# Antibody Fv design against a glycine reductase complex protein

The target is a glycine reductase complex protein from Vescimonas. The site is a mostly helical surface, formed by two separate stretches of the chain, that mixes charged side chains with exposed nonpolar ones.

Target sequence: MYLIVTNNPMAAKEFAGQGEVRLYPEDTYREILVRARDLVYIGHRLCNHPLYGSLRPHETPYRTVVLSDRPQTPDEEECLIMSEAITRIDTFTPPDRAKMPQRILEDYQMIDCSLVRNTFAF

Starting Fv: VH: QVQLVQSGAEVKKPGASVKVSCETSGYTFTSYFLSWVRQAPGHGLEWMGWIYPDNGVTNYAQKLQGRVTMTTDTSTSTAYMELRSLRSDDTAVYYCARHSEDDLSLAYWGQGTLVTVSS VL: DIQMTQSPSSVSASVGDRVTITCRASQGIYNFLAWFQHKPGKAPKLLIYAASKLQSGVPSRFSGSGSGTDFTLTISSLQPEDFATYYCQQLIPGSLTFGQGTRLEIK

A model of the two together, with the target as the first chain:
Amino acid sequence: MYLIVTNNPMAAKEFAGQGEVRLYPEDTYREILVRARDLVYIGHRLCNHPLYGSLRPHETPYRTVVLSDRPQTPDEEECLIMSEAITRIDTFTPPDRAKMPQRILEDYQMIDCSLVRNTFAF
Amino acid sequence: QVQLVQSGAEVKKPGASVKVSCETSGYTFTSYFLSWVRQAPGHGLEWMGWIYPDNGVTNYAQKLQGRVTMTTDTSTSTAYMELRSLRSDDTAVYYCARHSEDDLSLAYWGQGTLVTVSS
Amino acid sequence: DIQMTQSPSSVSASVGDRVTITCRASQGIYNFLAWFQHKPGKAPKLLIYAASKLQSGVPSRFSGSGSGTDFTLTISSLQPEDFATYYCQQLIPGSLTFGQGTRLEIK
Repeated sequence: MYLIVTNNPMAAKEFAGQGEVRLYPEDTYREILVRARDLVYIGHRLCNHPLYGSLRPHETPYRTVVLSDRPQTPDEEECLIMSEAITRIDTFTPPDRAKMPQRILEDYQMIDCSLVRNTFAF
Repeated sequence: QVQLVQSGAEVKKPGASVKVSCETSGYTFTSYFLSWVRQAPGHGLEWMGWIYPDNGVTNYAQKLQGRVTMTTDTSTSTAYMELRSLRSDDTAVYYCARHSEDDLSLAYWGQGTLVTVSS
Repeated sequence: DIQMTQSPSSVSASVGDRVTITCRASQGIYNFLAWFQHKPGKAPKLLIYAASKLQSGVPSRFSGSGSGTDFTLTISSLQPEDFATYYCQQLIPGSLTFGQGTRLEIK
């Protein structure tokens, strides 16, 4: 079972069977990364890459981070991955979700789900 | 405006316990780690431990493990540090400090609480 | 725990001098390092985070450098208000140990 931190309501619905979903629909993607980083800092294992391996991670307003459901000893390398991800995203201007049509937001929600789905190995 | 306001100075005898409070305001209390740091006279800064108020997870400095307890009361946005079995070398100024949004650096500090342990 | 060793233990300098203070970690800590200024009777003040990033409101004469195990705090032109004790702190989640401090005194 997993702990899933997301601002994407479509991901919260699709992945509800995979564990605890913490949906923060008003959060920016940066705020989602900060929440996930702090959970990694207390010992949750990082189960997907926080930027999905994307060259342009700022093009979507949505972010979903998958963690182990229980903390253990913090992993130094995963802490670094989270720290570096936030530093990298800070080099970009984030998208303004308030200026995007609902259809476009739904497309980005669907893309976010597709990028996360492989995490659950099935 | 982030503020951390600590309880007043205390005088204790060896073997007693002390509980220092840190009342916070100006931010979402549950969203940030909070550390306790002390400085004994003539010594440097010593990190004592942290608490993550969202779920109460703590991490204590190895030398204090078993003697220190850090807790929070989210209804009052207040953190507490209790140090038990006090010794004269626990005489120090005790600080609470809130971690930064950007990393684990200690961006905001309380005013300090002097705890004196004397026989 | 990760041990942090600062050098020198104290330094005497004059206003206008360039001062460097070093900090060495007992193991690699990437850029997980902060620098603090501490004056008697006041709370410590964060100067530098992530080894090299200047905290908001801190004068640009302060700078930090390094990664891995070796780190440096530099004050490019010392001002009267800079006489204080300086601490590094390693920030690897787990134990957040301070260096022993470097006292910067007026010459």

All structures and outcomes here are computed predictions, and real binding may differ. Binder residues are marked VH or VL and numbered sequentially along each chain, with no antibody numbering scheme. Residues without a chain label belong to the target.

In the starting model, VH covers the first stretch. VH Phe33, Tyr52, Val57 and Leu104 gather around target Asp38, Tyr41 and Ile42, while VH Glu101 and Asp102 form salt bridges with target Arg30. VL covers the second stretch, where VL Tyr30, Phe32, Ile92 and Pro93 between them meet target Glu76, Cys79, Leu80 and Ser83. Each design is made from and compared with the working design, the best so far, which at first is the starting Fv.

Design 1. The mutation is VH phenylalanine 33 to tyrosine, in CDR-H1, where the original ring rests against Asp38, Tyr41 and Ile42. Predicted binding deteriorates sharply, and the working design is unchanged. The model cannot place the variant reliably, so there are no new contacts to read. Tyrosine adds only a hydroxyl, which suggests that this spot lacks either the room or a hydrogen-bond partner for it.

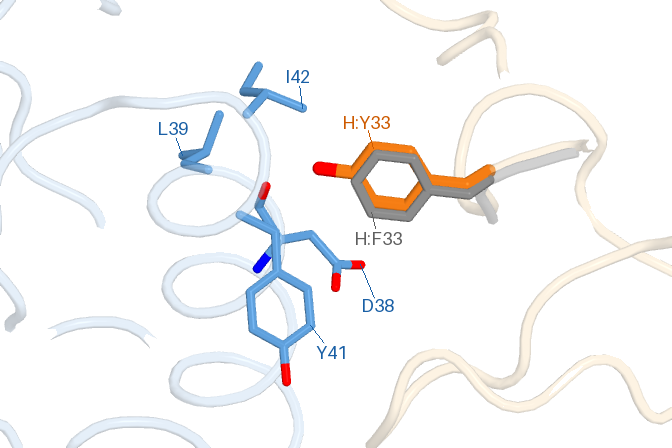
VH phenylalanine 33 to tyrosine, overlaid on the earlier pose, with the old side chain in gray, the new one in orange and target Asp38, Leu39, Tyr41 and Ile42 in blue. Each close-up shows one of several predicted models, with close polar atoms joined by dashes; a bond that most other predictions lack is treated as absent in the text.

Design 2. VL phenylalanine 32 to methionine changes a CDR-L1 residue that lies on Cys79, Leu80 and Ser83. The predicted result is a loss in binding relative to the working design, so phenylalanine stays. Methionine keeps Leu80 and Ser83 but lets go of Cys79. VL Tyr30 shifts from Leu80 to Glu84, VL Ile92 picks up Leu80, and VH Tyr52 loses Asp38. A flexible nonpolar chain seems to be only a partial substitute for the flat ring.

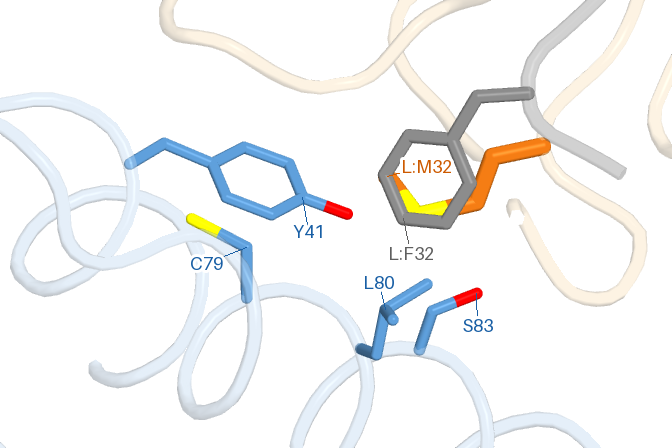
VL phenylalanine 32 to methionine, with target Tyr41, Cys79, Leu80 and Ser83.

Design 3. VH phenylalanine 33 to lysine puts a positive charge in place of the ring that contacts Asp38, Tyr41 and Ile42. The variant is predicted to rank far below the working design as a binder and is dropped. No dependable pose emerges. Lysine could in principle pair with Asp38, but that probably cannot repay the loss of a broad nonpolar face against Tyr41 and Ile42.

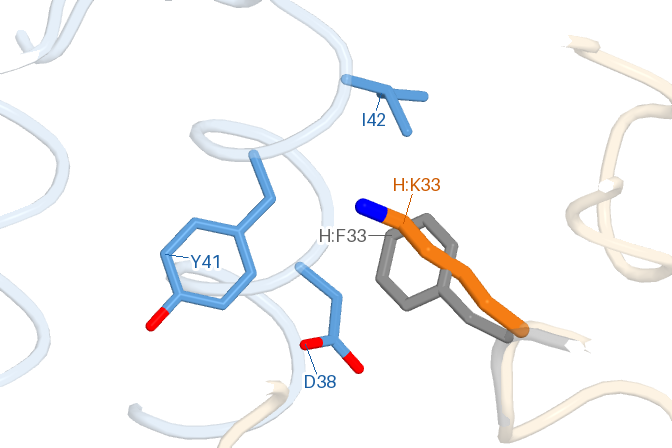
VH phenylalanine 33 to lysine, overlaid on the earlier pose beside target Asp38, Tyr41 and Ile42.

Design 4. VH aspartate 54 to glycine removes a CDR-H2 side chain that only grazes Arg22. The Fv is expected to show a large loss in affinity, and aspartate is retained. The modelled complex becomes uncertain, which so faint a contact does not explain. Aspartate may help to shape the loop or supply a longer-range attraction to the arginine.

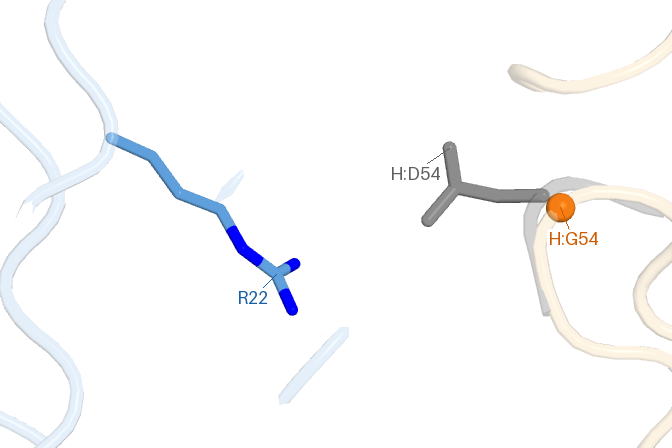
VH aspartate 54 to glycine, with target Arg22.

Design 5. The mutation is VH glutamate 101 to leucine, in CDR-H3. The glutamate forms a salt bridge with Arg30 and has a backbone hydrogen bond to Arg37. Computed binding deteriorates greatly, and the working design stands. The variant has no trustworthy placement on the target. Leucine cannot pair with arginine, so the lost salt bridge is the likely cause, and neighbouring VH Asp102 apparently does not compensate.

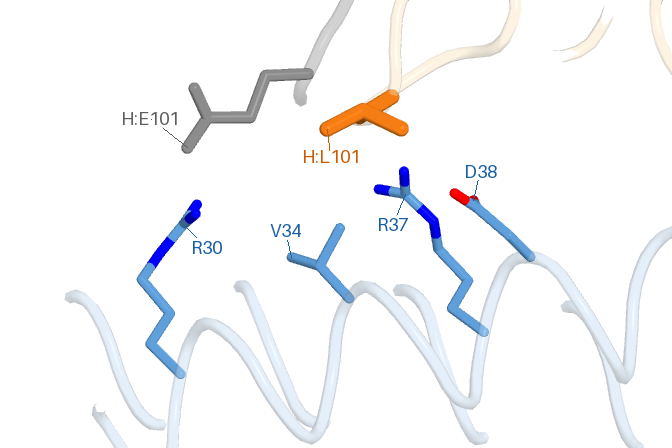
VH glutamate 101 to leucine, with target Arg30, Val34, Arg37 and Asp38.

Design 6. VH phenylalanine 33 to proline replaces the aromatic ring on Asp38, Tyr41 and Ile42 with a small ring tied to the backbone. The modelled result is a heavy loss in binding, and the mutation is discarded. The model settles on no clear arrangement. Proline has little reach and restricts the backbone, so it may both empty the contact and distort the end of CDR-H1.

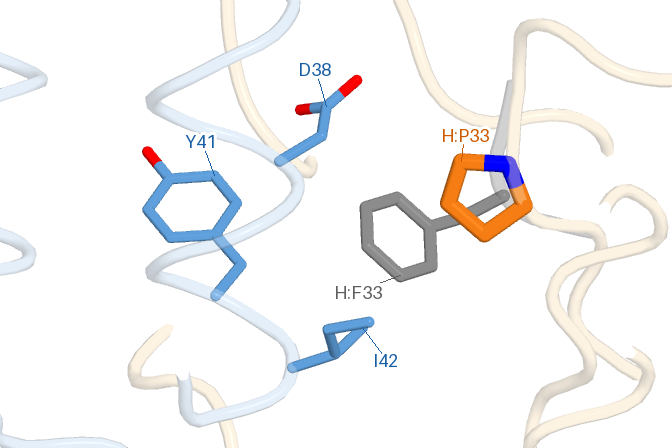
VH phenylalanine 33 to proline, superimposed on the earlier pose with target Asp38, Tyr41 and Ile42.

Design 7. VL phenylalanine 32 to leucine puts a branched aliphatic side chain where the ring meets Cys79, Leu80 and Ser83. In predicted binding, this Fv ranks far below the working design, which is kept. Its pose is too uncertain to give contacts. Together with methionine, this suggests that nonpolar character alone is not enough here. Methionine may cost less because it is longer and adapts its shape more readily.

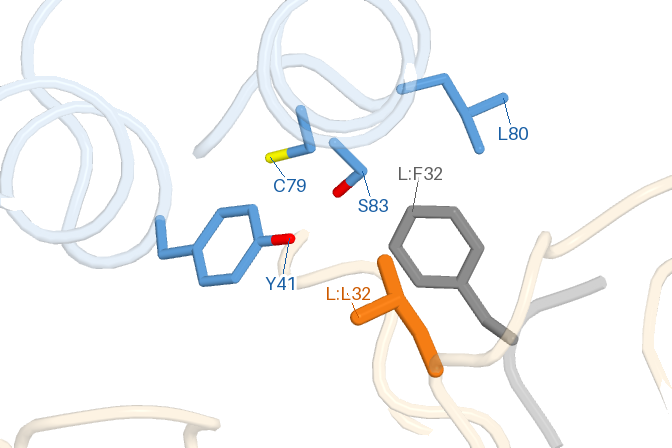
VL phenylalanine 32 to leucine, with target Tyr41, Cys79, Leu80 and Ser83.

Design 8. VL proline 93 to tyrosine alters a CDR-L3 residue that touches Tyr41 and Cys79, spanning both stretches of the site. A large loss in affinity is expected, so proline remains. The model gives no reliable complex. Tyrosine may be too bulky for this junction, and the loop may also depend on the backbone restraint that proline provides.

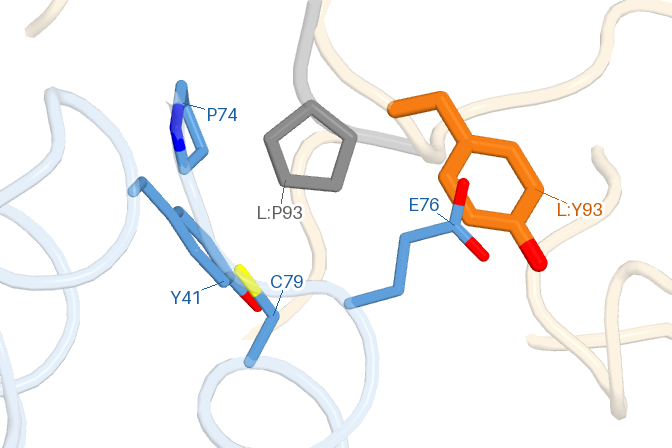
VL proline 93 to tyrosine, overlaid on the earlier pose with target Tyr41, Pro74, Glu76 and Cys79.

Design 9. VH aspartate 54 to tryptophan swaps the small acid at the edge of Arg22 for a large aromatic group. Predicted binding deteriorates severely, and the mutation is not kept. The Fv cannot be positioned with confidence, and the contacts again offer little explanation. Since both glycine and tryptophan fare badly, the position probably relies on something particular to aspartate, such as its charge or local hydrogen bonding.

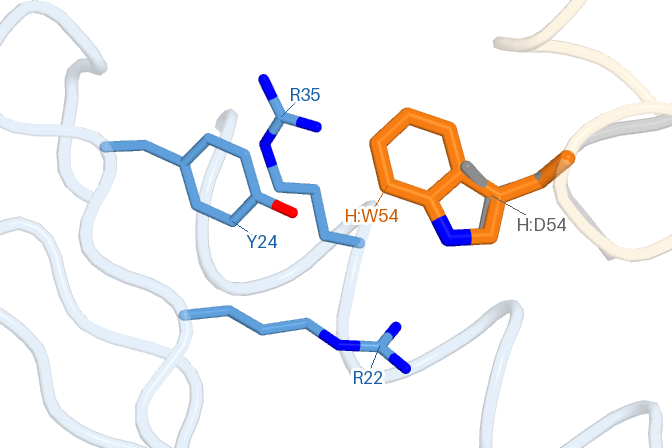
VH aspartate 54 to tryptophan, superimposed on the earlier pose with target Arg22, Tyr24 and Arg35.

Design 10. The mutation is VH tyrosine 52 to leucine, in CDR-H2, where the tyrosine leans on Asp38 and Ile42. The computed result is a loss in binding relative to the working design, and tyrosine stays. Leucine makes no consistent contact with the target. It is probably too short to cover the distance that the ring spans.

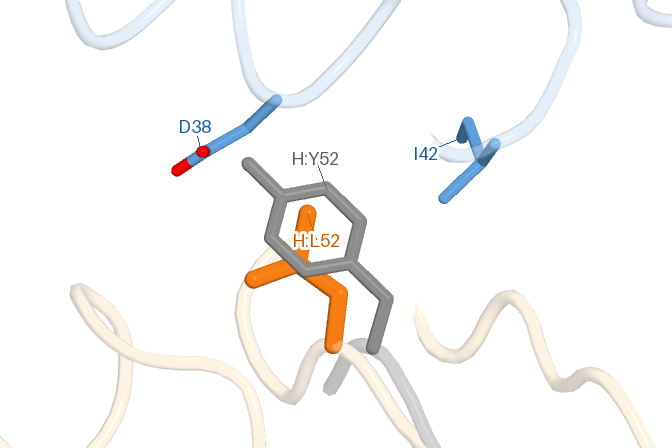
VH tyrosine 52 to leucine, with target Asp38 and Ile42.

Design 11. VH serine 31 to asparagine enlarges a polar CDR-H1 residue that just brushes Asp38. The variant is predicted to rank alongside the working design as a binder and does not replace it. Asparagine has the same marginal contact with Asp38. The position appears to lie at the rim of the interface, where a modest polar exchange matters little.

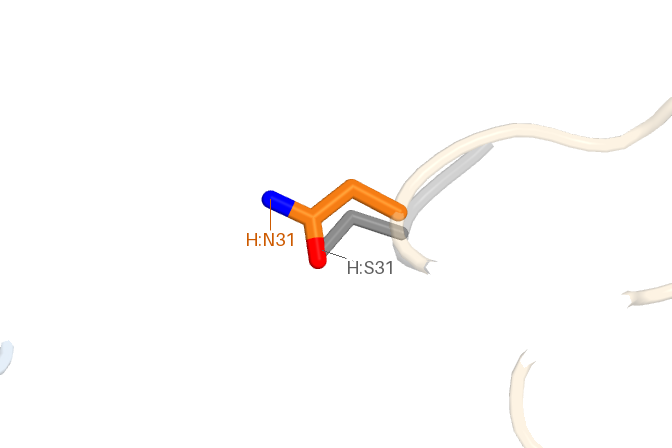
VH serine 31 to asparagine, with no target residue near enough to be drawn.

Design 12. VL isoleucine 92 to leucine moves the branch point of a CDR-L3 side chain that sits against Glu76. The Fv is expected to show a large gain in affinity and becomes the working design. Leucine still rests on Glu76, while VL Tyr30 now also reaches Glu76 and VL Phe32 gains Tyr41. The two side chains are isomers, so shape is the likely cause. Branching farther from the backbone may let the nearby CDR-L1 rings settle more closely on the target.

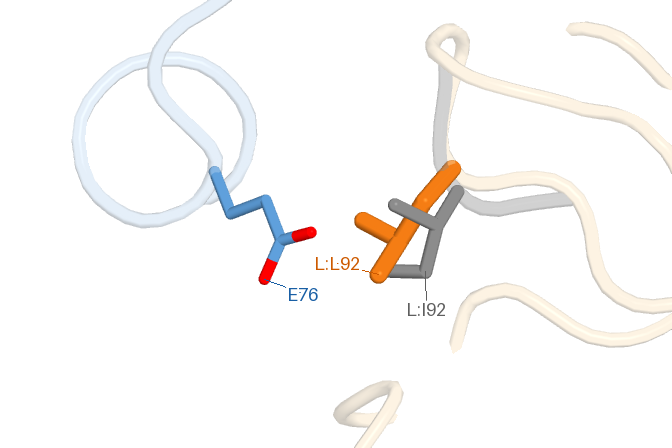
VL isoleucine 92 to leucine, with target Glu76.

Design 13. VL leucine 92 to glutamate makes the newly adopted residue on Glu76 acidic. Modelled binding deteriorates steeply, so leucine is carried forward. No credible pose is found. Repulsion between the two carboxylates is a plausible reason, along with the loss of the nonpolar packing that both isoleucine and leucine supply.

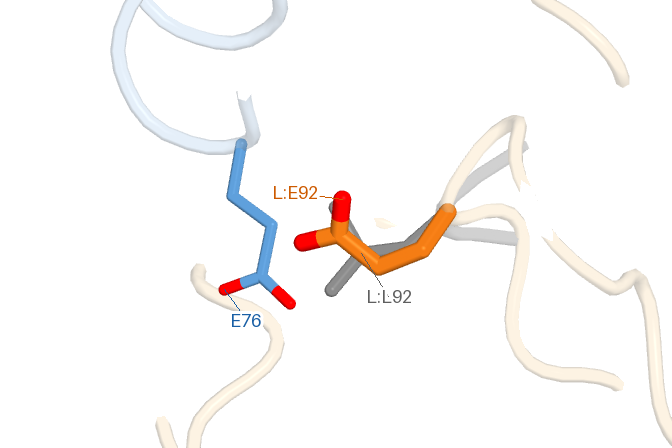
VL leucine 92 to glutamate, with target Glu76.

Design 14. VL phenylalanine 32 to tyrosine adds a hydroxyl to a ring that now contacts Tyr41, Cys79, Leu80 and Ser83. The predicted result is a large loss in binding against the working design, which keeps phenylalanine. The placement of the variant is unresolved. An aromatic ring is apparently not sufficient either, perhaps because its tip lies where a polar group would be crowded or cut off from water.

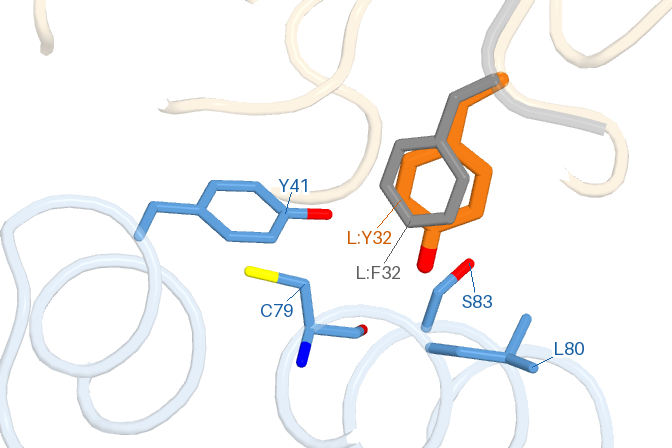
VL phenylalanine 32 to tyrosine, overlaid on the earlier pose with target Tyr41, Cys79, Leu80 and Ser83.

Design 15. VL leucine 91 to histidine changes a CDR-L3 residue with no persistent target contact. The variant is predicted to rank above the working design as a binder and takes its place. VL His91 makes a backbone hydrogen bond to Tyr41. New packing appears between VH Trp50 and Tyr41, VH Glu101 and Val34, and VH Leu104 and Arg37, while VL Phe32 gives up Tyr41 and Ser83. Changes on both chains suggest that the gain comes from a small reseating of the Fv as well as from the hydrogen bond.

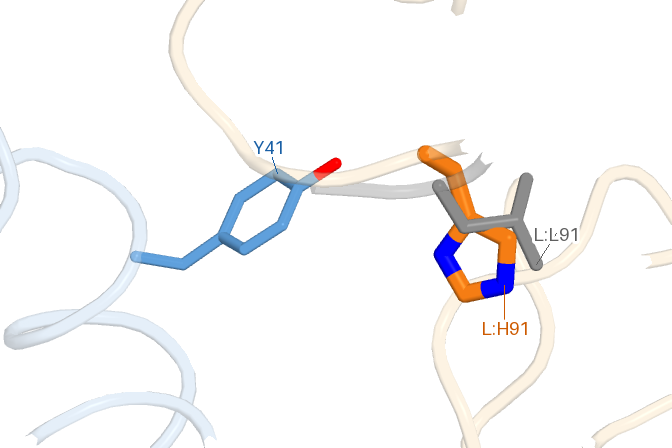
VL leucine 91 to histidine, with target Tyr41.

The best design overall is design 15, which carries VL isoleucine 92 to leucine and VL leucine 91 to histidine. It is predicted to bind far better than the starting Fv, and its interface is modelled with confidence. That interface also includes a hydrogen bond from VL Gln27 to Glu76, and packing of VL Pro93 against Pro74 and VH Trp50 against Ile42.

Final Fv: VH: QVQLVQSGAEVKKPGASVKVSCETSGYTFTSYFLSWVRQAPGHGLEWMGWIYPDNGVTNYAQKLQGRVTMTTDTSTSTAYMELRSLRSDDTAVYYCARHSEDDLSLAYWGQGTLVTVSS VL: DIQMTQSPSSVSASVGDRVTITCRASQGIYNFLAWFQHKPGKAPKLLIYAASKLQSGVPSRFSGSGSGTDFTLTISSLQPEDFATYYCQQHLPGSLTFGQGTRLEIK

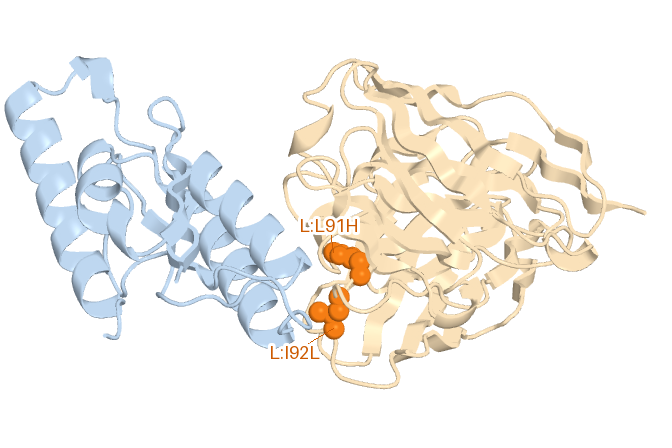
The whole final complex, with the target in pale blue, the Fv in pale orange and the changed side chains, VL His91 and VL Leu92, as orange spheres.

For this target, the predictions favor closely fitted rings on both helical patches. The patch of Asp38, Tyr41 and Ile42 is best served by phenylalanine at VH 33 and tyrosine at VH 52. The patch of Cys79 and Leu80 prefers phenylalanine at VL 32, with a compact proline at VL 93 linking the two patches. Acidic residues are favored near the target's arginines: glutamate at VH 101 for Arg30 and, for less clear reasons, aspartate at VH 54 near Arg22. The predicted gains come from CDR-L3, with leucine at VL 92 against Glu76 and histidine at VL 91 beside Tyr41.

The predictions disfavor a hydroxyl on either of these phenylalanines, the non-aromatic replacements tried for the contact rings, a bulky ring at VL 93, removal of the acid at VH 54 or VH 101, and a negative charge facing Glu76. A faint contact is no guarantee that a position is free to change, since VH 31 tolerates asparagine while VH 54 accepts neither substitution tried.